# Side-chain changes in an antibody Fv designed against CHCHD7

The starting design was an antibody Fv modelled against the helices and adjoining loops of coiled-coil-helix-coiled-coil-helix domain-containing protein 7 (CHCHD7) from Endopterygota.

Target sequence: MPKNYEAEKNNPCLKEQELSYKCLSKNNFDHGKCELYYANYNNCKEFWNKVRADRRANGIFPYLPDVADRESIKAEYMKTKPT

Starting design: VH: QVQLVQSGAEVKKPGASVKVSCKASGYTFTDYFINWVRQATGQGLEWMGWMNPENGNTGYAQKFQGRVTMTRNTSISTAYMELSSLRSEDTAVYYCARLAIGSYSYDEIEKHVWGQGTTVTVSS VL: QSVLTQPPSVSAAPGQKVTISCSGSSSNIGYYDVYWYQQLPGTAPKLLIYSDDLQLSGIPDRFSGSKSGTSATLGITGLQTGDEADYYCGTLDKTPNDPVVFGGGTKLTVL

Co-folded model of the target and the binder:
Amino acid sequence: MPKNYEAEKNNPCLKEQELSYKCLSKNNFDHGKCELYYANYNNCKEFWNKVRADRRANGIFPYLPDVADRESIKAEYMKTKPT
Amino acid sequence: QVQLVQSGAEVKKPGASVKVSCKASGYTFTDYFINWVRQATGQGLEWMGWMNPENGNTGYAQKFQGRVTMTRNTSISTAYMELSSLRSEDTAVYYCARLAIGSYSYDEIEKHVWGQGTTVTVSS
Amino acid sequence: QSVLTQPPSVSAAPGQKVTISCSGSSSNIGYYDVYWYQQLPGTAPKLLIYSDDLQLSGIPDRFSGSKSGTSATLGITGLQTGDEADYYCGTLDKTPNDPVVFGGGTKLTVL
């Protein structure tokens, strides 16, 4: 069932986003109770924005990797992240 | 089909109160917050507050604290916004909405909806 | 005064590109997702962009969003006369301000 197919294709941080907003919703938007969820979501966005920027700079299309390629690309970035 | 249908236009005098209703259909009313947003003629959107229909919890914009009450009747899937001590500055179109802001799923974002608006005129 | 600052108006000819800015702070745009709404004359607002840069299903690619630091931008290319509308940015805010904040709106005129 492709309920989230379009969202998953375009949003590599879909799960992190949903967890963050679910926390805020359940806690009547008390932001202090949800800071760790939102920090994780923002870190995810920052990571994939860097991946998109690197791929654009190197002419590698699509700039946002296809869903199937994301785990291997993430693993490659974790090996080289400090450098 | 997800819908929010609001009560009709109101004309009020300064100092009165107004209560606008917002009837939901096409979804489980208690699963999603109802927001109230108003817009004076030629002006921008002004968030008034939200209400969680599951438990009745609310959060109000500072500007309206003390004058606004947001409630619901879950048995008829209806939300209400009551604004008291009306002034001419309160003349506006009042919307109820399921806003994308604060939504927790992509389906909710795709199916968020605004009511048709209720014009409230406050004149002496 | 809106918490988020937008230019009051922008204009451009059909076929051209326009951008609409939305300036906030680290407590809102710098922390939370930015949403963009289109309001055609006499209608309720319609969501165009969510999560900073994602188009809602059915929204043409010529509408784009971006964010840098505490500023967000809506881009519209290939302008059509039907794009003439008011445009609002919106987001959450974590300070003791109101938890939902909108920009003051930008009127787009297509000449």

All structures and binding outcomes here were predicted, and none was measured. Numbering is sequential along each chain, and residues without a heavy-chain or light-chain label belong to the target.

The light chain supplied the polar contacts. Light-chain Asp33 and Asp52 formed salt bridges with target Lys45, and light-chain Asp53 paired with Arg52. Elsewhere, light-chain Tyr31 and Tyr32 lay against Tyr38, while heavy-chain Phe33 and Trp50 joined light-chain Leu92 around Phe29, in a target loop. Each design was made from, and compared with, the best so far, called the reference.

## Heavy-chain tryptophan 50 to tyrosine

Heavy-chain Trp50, which rested on Phe29 from CDR-H2, became tyrosine. Predicted binding was essentially unchanged, and the starting design remained the reference. The tyrosine still met Phe29, now joined by light-chain Pro99, suggesting that a smaller ring sufficed.

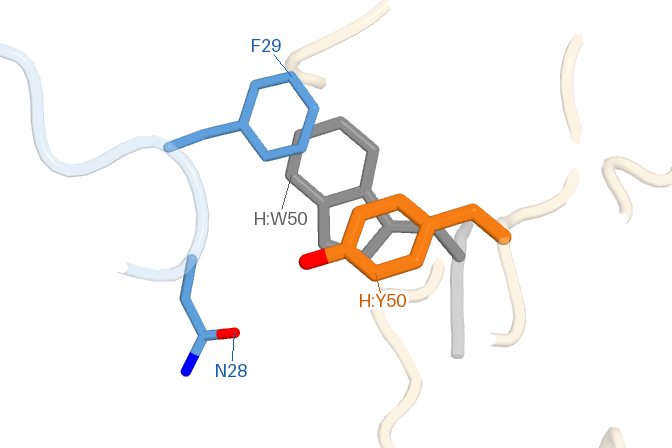
Heavy-chain tryptophan 50 to tyrosine beside Asn28 and Phe29, with the old side chain gray, the new one orange and target residues blue. Each close-up shows one of several predicted models, with close polar atoms joined by dashes; the description keeps to bonds found in a majority of the models.

## Heavy-chain glycine 102 to alanine and light-chain aspartate 53 to arginine

Alanine replaced heavy-chain Gly102, which grazed Tyr21 and Phe29, and arginine replaced light-chain Asp53, the partner of Arg52. The design ranked about the same and was not kept. The alanine only brushed Phe29, while the arginine lay against Arg52 despite their like charges, so that salt bridge appeared dispensable.

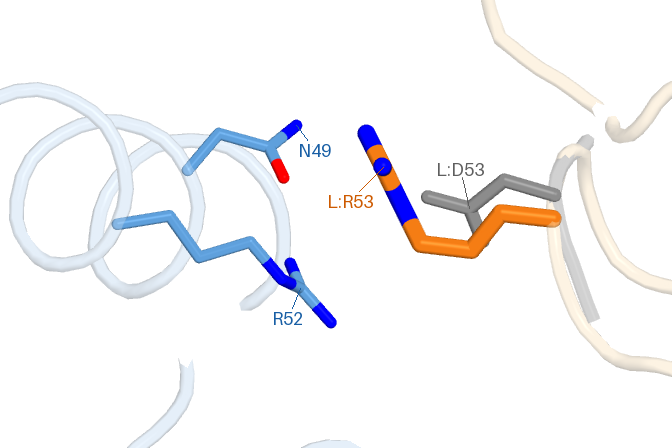
Light-chain aspartate 53 to arginine, with target Asn49 and Arg52.

## Light-chain tyrosine 32 to isoleucine

Light-chain Tyr32, hydrogen-bonded to His31 and touching Tyr38, was changed to isoleucine. The calculation had no clear preference, and the reference stood. Isoleucine retained only the Tyr38 contact, implying that the hydrogen bond contributed little.

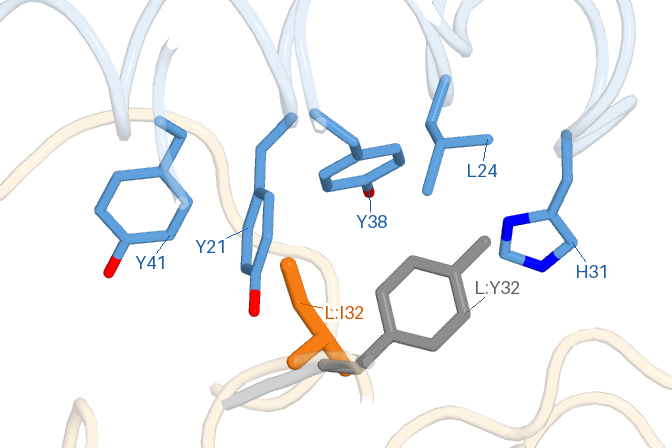
Light-chain tyrosine 32 to isoleucine, near target His31 and Tyr38.

## Light-chain aspartate 33 to proline and leucine 92 to phenylalanine

Light-chain Asp33, which paired with Lys45 and hydrogen-bonded to Gln17, Tyr21 and Tyr41, became proline, while light-chain Leu92, against Phe29, became phenylalanine. Predicted binding was greatly reduced, and no reliable binding arrangement emerged. Proline could not have supplied the carboxylate's polar network, although crowding by the phenylalanine may also have contributed.

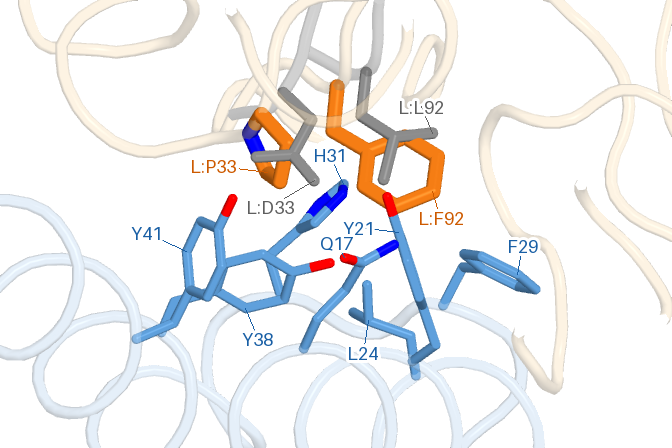
Light-chain aspartate 33 to proline and leucine 92 to phenylalanine, among target Gln17, Tyr21, Phe29 and Tyr41.

## Light-chain leucine 92 to glutamate

Light-chain Leu92, the CDR-L3 neighbor of Phe29, was next changed alone, to glutamate. The design ranked worse and could not be placed confidently on the target. A plausible cause was the cost of burying a charge against a nonpolar ring.

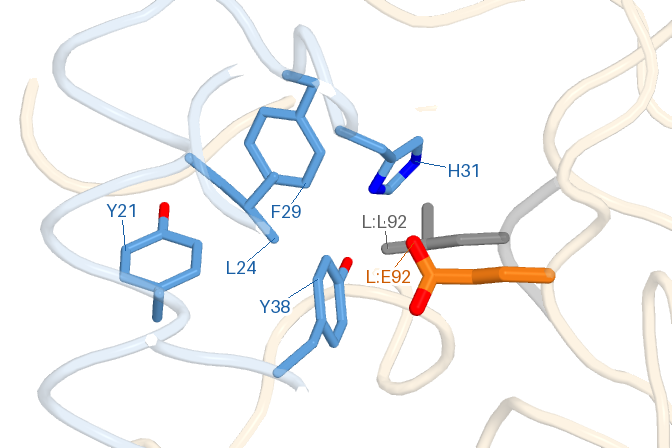
Light-chain leucine 92 to glutamate, near target Leu24, Phe29 and His31.

## Heavy-chain tyrosine 104 to histidine and light-chain tyrosine 31 to phenylalanine

Histidine replaced heavy-chain Tyr104, which lay on Tyr21 and Lys22. Phenylalanine replaced light-chain Tyr31, which touched Tyr38 and bonded through its backbone to Asn42. With predicted binding unchanged, neither was retained. The histidine still met Tyr21 and the phenylalanine preserved both contacts, so neither hydroxyl seemed necessary.

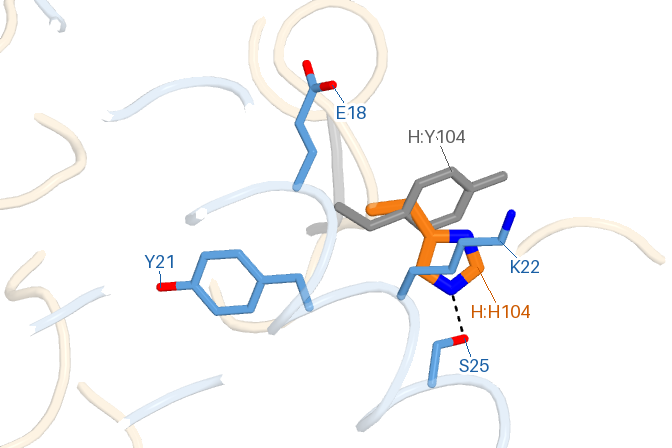
Heavy-chain tyrosine 104 to histidine, with target Glu18, Tyr21 and Lys22.

## Heavy-chain tryptophan 50 to serine and aspartate 107 to asparagine

Heavy-chain Trp50, on Phe29, became serine, and heavy-chain Asp107, which scarcely reached Lys3 and Asn4, became asparagine. The calculation disfavored the pair and gave no dependable pose. Since tyrosine had been tolerated in place of the tryptophan, lost aromatic cover for Phe29 was a likely cause, though neither change was isolated.

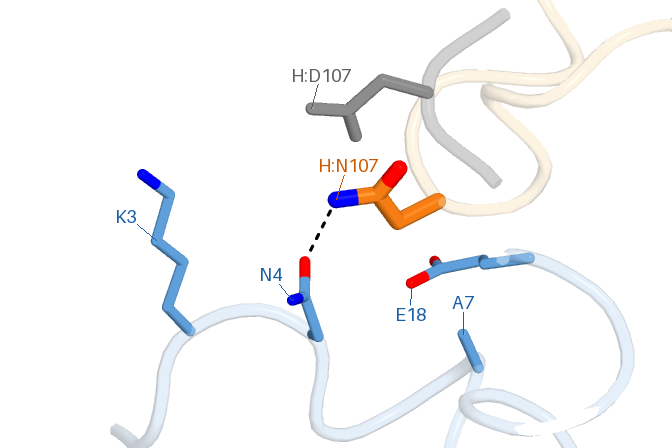
Heavy-chain aspartate 107 to asparagine, near target Lys3 and Asn4.

## Light-chain leucine 54 to alanine and lysine 94 to arginine

Light-chain Leu54, against Asn10 and Asn11, was shortened to alanine, and light-chain Lys94, against His31, became arginine. Predicted binding was reduced. The modelled complex was too uncertain to show whether lost packing or the bulkier arginine was responsible.

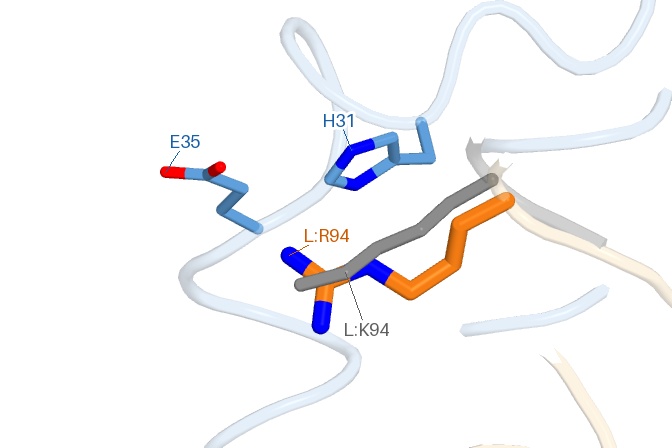
Light-chain lysine 94 to arginine, with target His31 and Glu35.

## Heavy-chain serine 103 to phenylalanine and isoleucine 109 to tyrosine

In CDR-H3, phenylalanine replaced heavy-chain Ser103, which grazed Tyr21, and tyrosine replaced heavy-chain Ile109, which had no consistent target contact. The design ranked better and became the reference. Both rings merely brushed Tyr21, and the tyrosine also Gln17, so the contacts did not explain the gain.

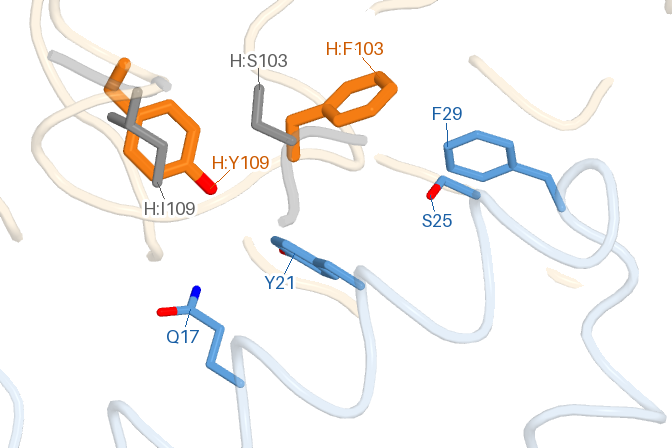
Heavy-chain serine 103 to phenylalanine and isoleucine 109 to tyrosine, near target Gln17 and Tyr21.

## Heavy-chain phenylalanine 103 to threonine

The new heavy-chain Phe103, in marginal contact with Tyr21, was changed to threonine. Predicted binding improved, and the change was carried forward. Threonine settled against Tyr21 and bonded through its backbone to Gln17, while heavy-chain Tyr104 reached Glu18. The smaller residue may have seated the loop better, although light-chain Asp33 and Tyr35 lost hydrogen bonds to Tyr21 and light-chain Leu54 left Asn10.

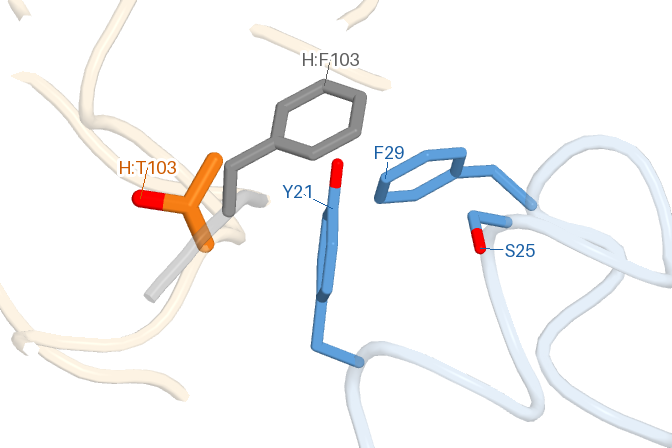
Heavy-chain phenylalanine 103 to threonine, with target Tyr21, Ser25 and Phe29.

## Heavy-chain tyrosine 106 to phenylalanine and light-chain serine 51 to arginine

Heavy-chain Tyr106, then resting on Asn4, became phenylalanine, and light-chain Ser51, hydrogen-bonded to Gln17, became arginine. This design ranked worse. The phenylalanine only skimmed Ala7, and the arginine bonded to Asn11 instead, perhaps being too long for the serine's site. New hydrogen bonds from heavy-chain Trp50 to Asn28 and heavy-chain Tyr109 to Gln17 apparently did not compensate.

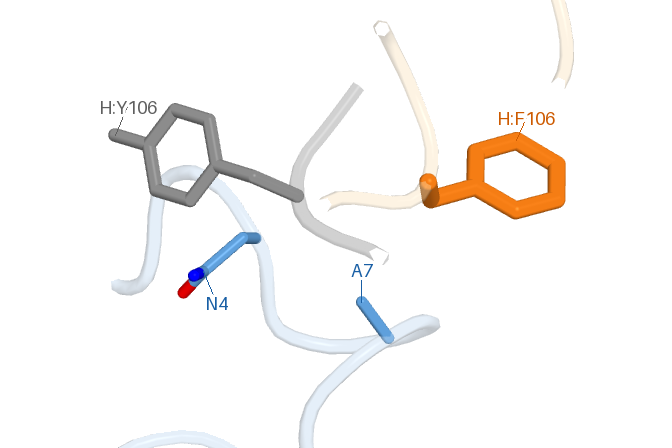
Heavy-chain tyrosine 106 to phenylalanine, with target Asn4 and Ala7.

## Light-chain tyrosine 31 to isoleucine and proline 99 to glutamine

Isoleucine replaced light-chain Tyr31, which contacted Tyr38 and Asn42, and glutamine replaced light-chain Pro99, which lacked a stable target partner. The pair was disfavored by the calculation. Isoleucine kept the backbone bond to Asn42 but lost Tyr38, and glutamine found no partner. The Fv shifted, exchanging several other contacts, possibly because of the missing ring or a loosened CDR-L3.

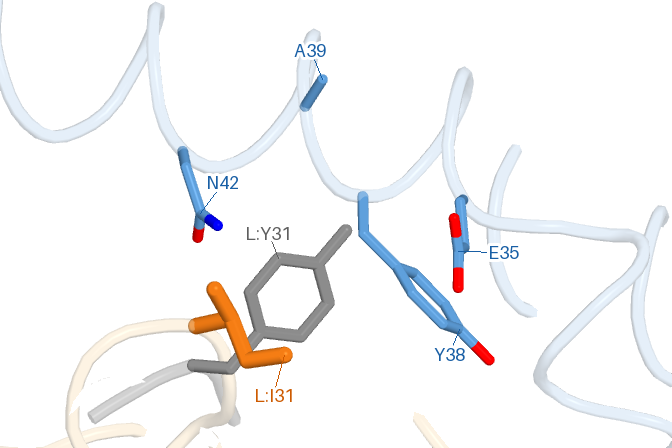
Light-chain tyrosine 31 to isoleucine, near target Tyr38 and Asn42.

## Heavy-chain threonine 103 to isoleucine and light-chain aspartate 53 to serine

Heavy-chain Thr103, which engaged Gln17 and Tyr21, became isoleucine, and light-chain Asp53, paired with Arg52, became serine. Predicted binding fell. Isoleucine lost the Gln17 bond and hardly met Tyr21, while serine made no lasting contact. Because the salt bridge had earlier seemed dispensable, losing threonine was the likelier cause, though this was not tested alone.

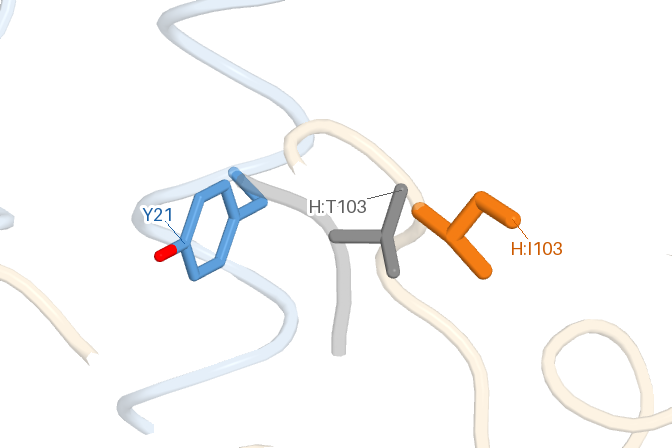
Heavy-chain threonine 103 to isoleucine, beside target Tyr21.

## Heavy-chain phenylalanine 33 to tyrosine and glycine 102 to threonine

Heavy-chain Phe33, lying on Ser25 and Phe29, became tyrosine, and heavy-chain Gly102, just reaching Tyr21 and Phe29, became threonine. The calculation favored this design, making it the reference. The tyrosine added a hydrogen bond to the Ser25 backbone and the threonine pressed against Phe29, either of which could explain the gain. Light-chain Tyr35 regained its bond to Tyr21, while heavy-chain Thr103 eased away from that ring and heavy-chain Thr58 lost a backbone bond to Asn28.

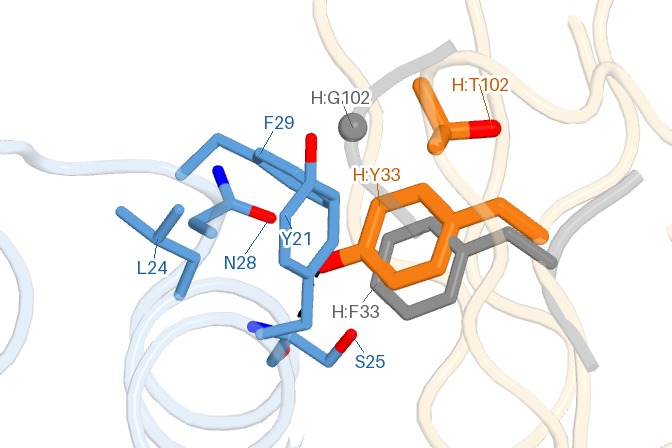
Heavy-chain phenylalanine 33 to tyrosine and glycine 102 to threonine, near target Ser25 and Phe29.

## Light-chain tyrosine 32 to leucine

Leucine replaced light-chain Tyr32, which touched His31 and Tyr38 and hydrogen-bonded to the former. Predicted binding was unchanged, and the tyrosine stayed. Leucine packed against both residues and light-chain Leu92 also reached His31, again suggesting that nonpolar bulk was enough here.

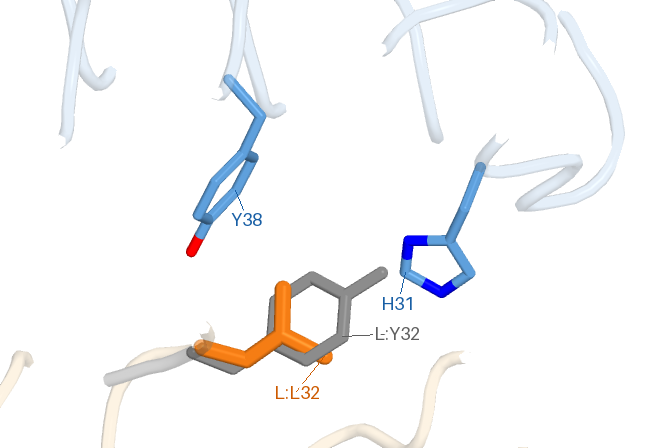
Light-chain tyrosine 32 to leucine, with target His31 and Tyr38.

## Heavy-chain tyrosine 33 to phenylalanine and threonine 103 to phenylalanine

Heavy-chain Tyr33, bonded to the Ser25 backbone, and heavy-chain Thr103, now grazing Tyr21, both reverted to phenylalanine. The design ranked worse. The first ring still touched Ser25 and Phe29 but lacked the hydrogen bond, and the second only brushed Tyr21. The lost bond and a less suitable loop residue may both have mattered.

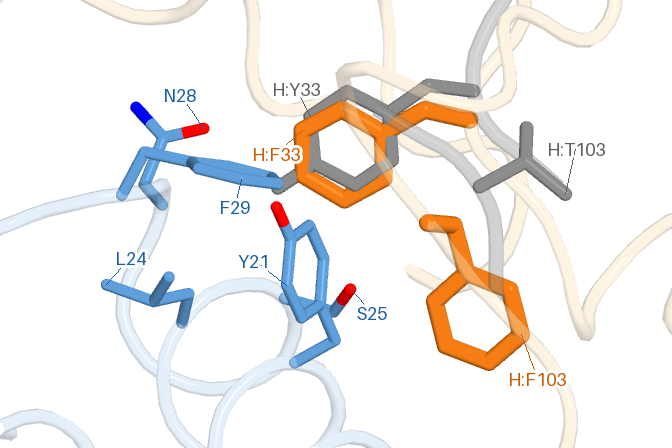
Heavy-chain tyrosine 33 and threonine 103, each to phenylalanine, near target Tyr21, Ser25 and Phe29.

## Light-chain tyrosine 32 to leucine and proline 99 to leucine

Leucine replaced both light-chain Tyr32, against His31 and Tyr38, and light-chain Pro99, which had no persistent contact. Predicted binding was reduced. The first leucine kept its packing, while the second reached Phe29 and heavy-chain Trp50 moved from Phe29 to Asn28. As the first change had been neutral alone, replacing proline was the probable cause, perhaps by altering the loop and displacing the tryptophan.

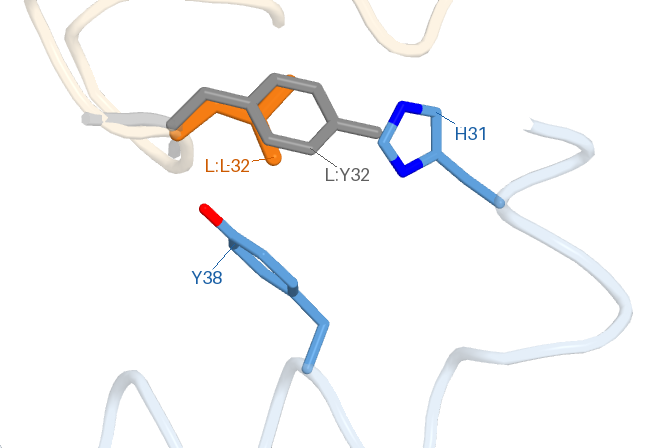
Light-chain tyrosine 32 to leucine, beside target His31 and Tyr38.

## Light-chain aspartate 52 to glutamine

Light-chain Asp52, salt-bridged to Lys45, was changed to glutamine. The calculation disfavored it. The neutral amide scarcely reached Lys45, and light-chain Tyr35 lost its bond to Tyr21, suggesting that this site benefited from a negative charge.

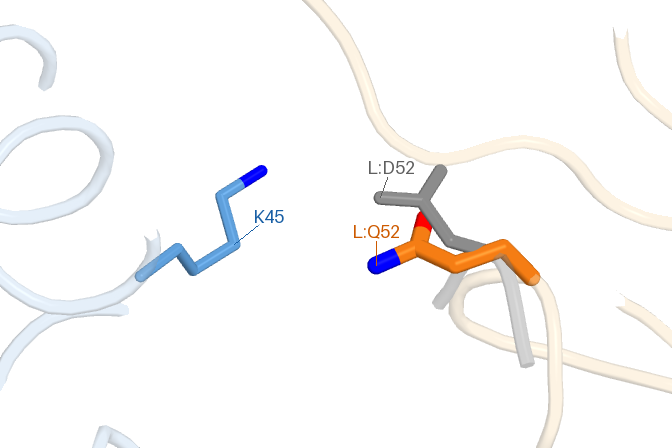
Light-chain aspartate 52 to glutamine, with target Lys45.

## The final design and the target's preferences

The best design carried five heavy-chain changes: phenylalanine 33 to tyrosine, glycine 102 to threonine, serine 103 to threonine and isoleucine 109 to tyrosine, the third having taken two steps by way of phenylalanine. It ranked far better than the start, and its interface was predicted with moderate confidence.

Final design: VH: QVQLVQSGAEVKKPGASVKVSCKASGYTFTDYYINWVRQATGQGLEWMGWMNPENGNTGYAQKFQGRVTMTRNTSISTAYMELSSLRSEDTAVYYCARLAITTYSYDEYEKHVWGQGTTVTVSS VL: QSVLTQPPSVSAAPGQKVTISCSGSSSNIGYYDVYWYQQLPGTAPKLLIYSDDLQLSGIPDRFSGSKSGTSATLGITGLQTGDEADYYCGTLDKTPNDPVVFGGGTKLTVL

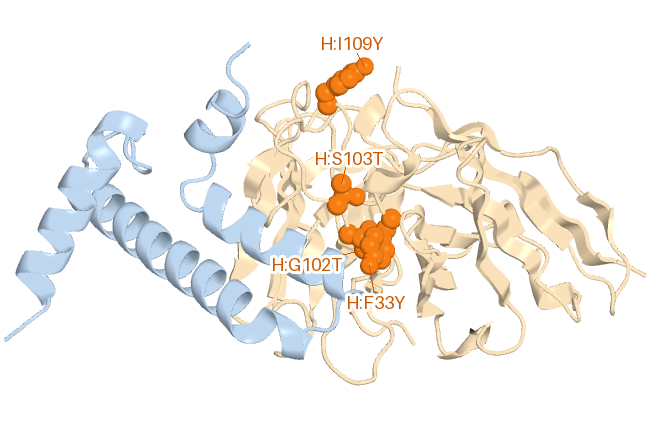
The final complex, with the target pale blue, the binder pale orange and side chains that differ from the start as orange spheres.

Around target Phe29, the predictions favored an uncharged enclosure: an aromatic ring at heavy-chain 50, leucine at light-chain 92, and the jointly introduced heavy-chain Tyr33 and Thr102. Near Tyr21, they preferred threonine to phenylalanine, and probably to isoleucine, at heavy-chain 103, in designs carrying heavy-chain Tyr109.

On the polar surface, they favored light-chain Asp52 and probably light-chain Asp33 facing Lys45, with a small hydrogen-bonding residue at light-chain 51 for Gln17. The salt bridge to Arg52 appeared less important. Against Tyr38, light-chain 31 seemed to need a ring, whereas light-chain 32 also accepted aliphatic side chains.

The predictions argued against placing a negative charge beside Phe29 or neutralizing a partner of Lys45. Less certainly, because the changes came in pairs, they also argued against proline at light-chain 33, very small residues at heavy-chain 50 or light-chain 54, and replacing light-chain Pro99.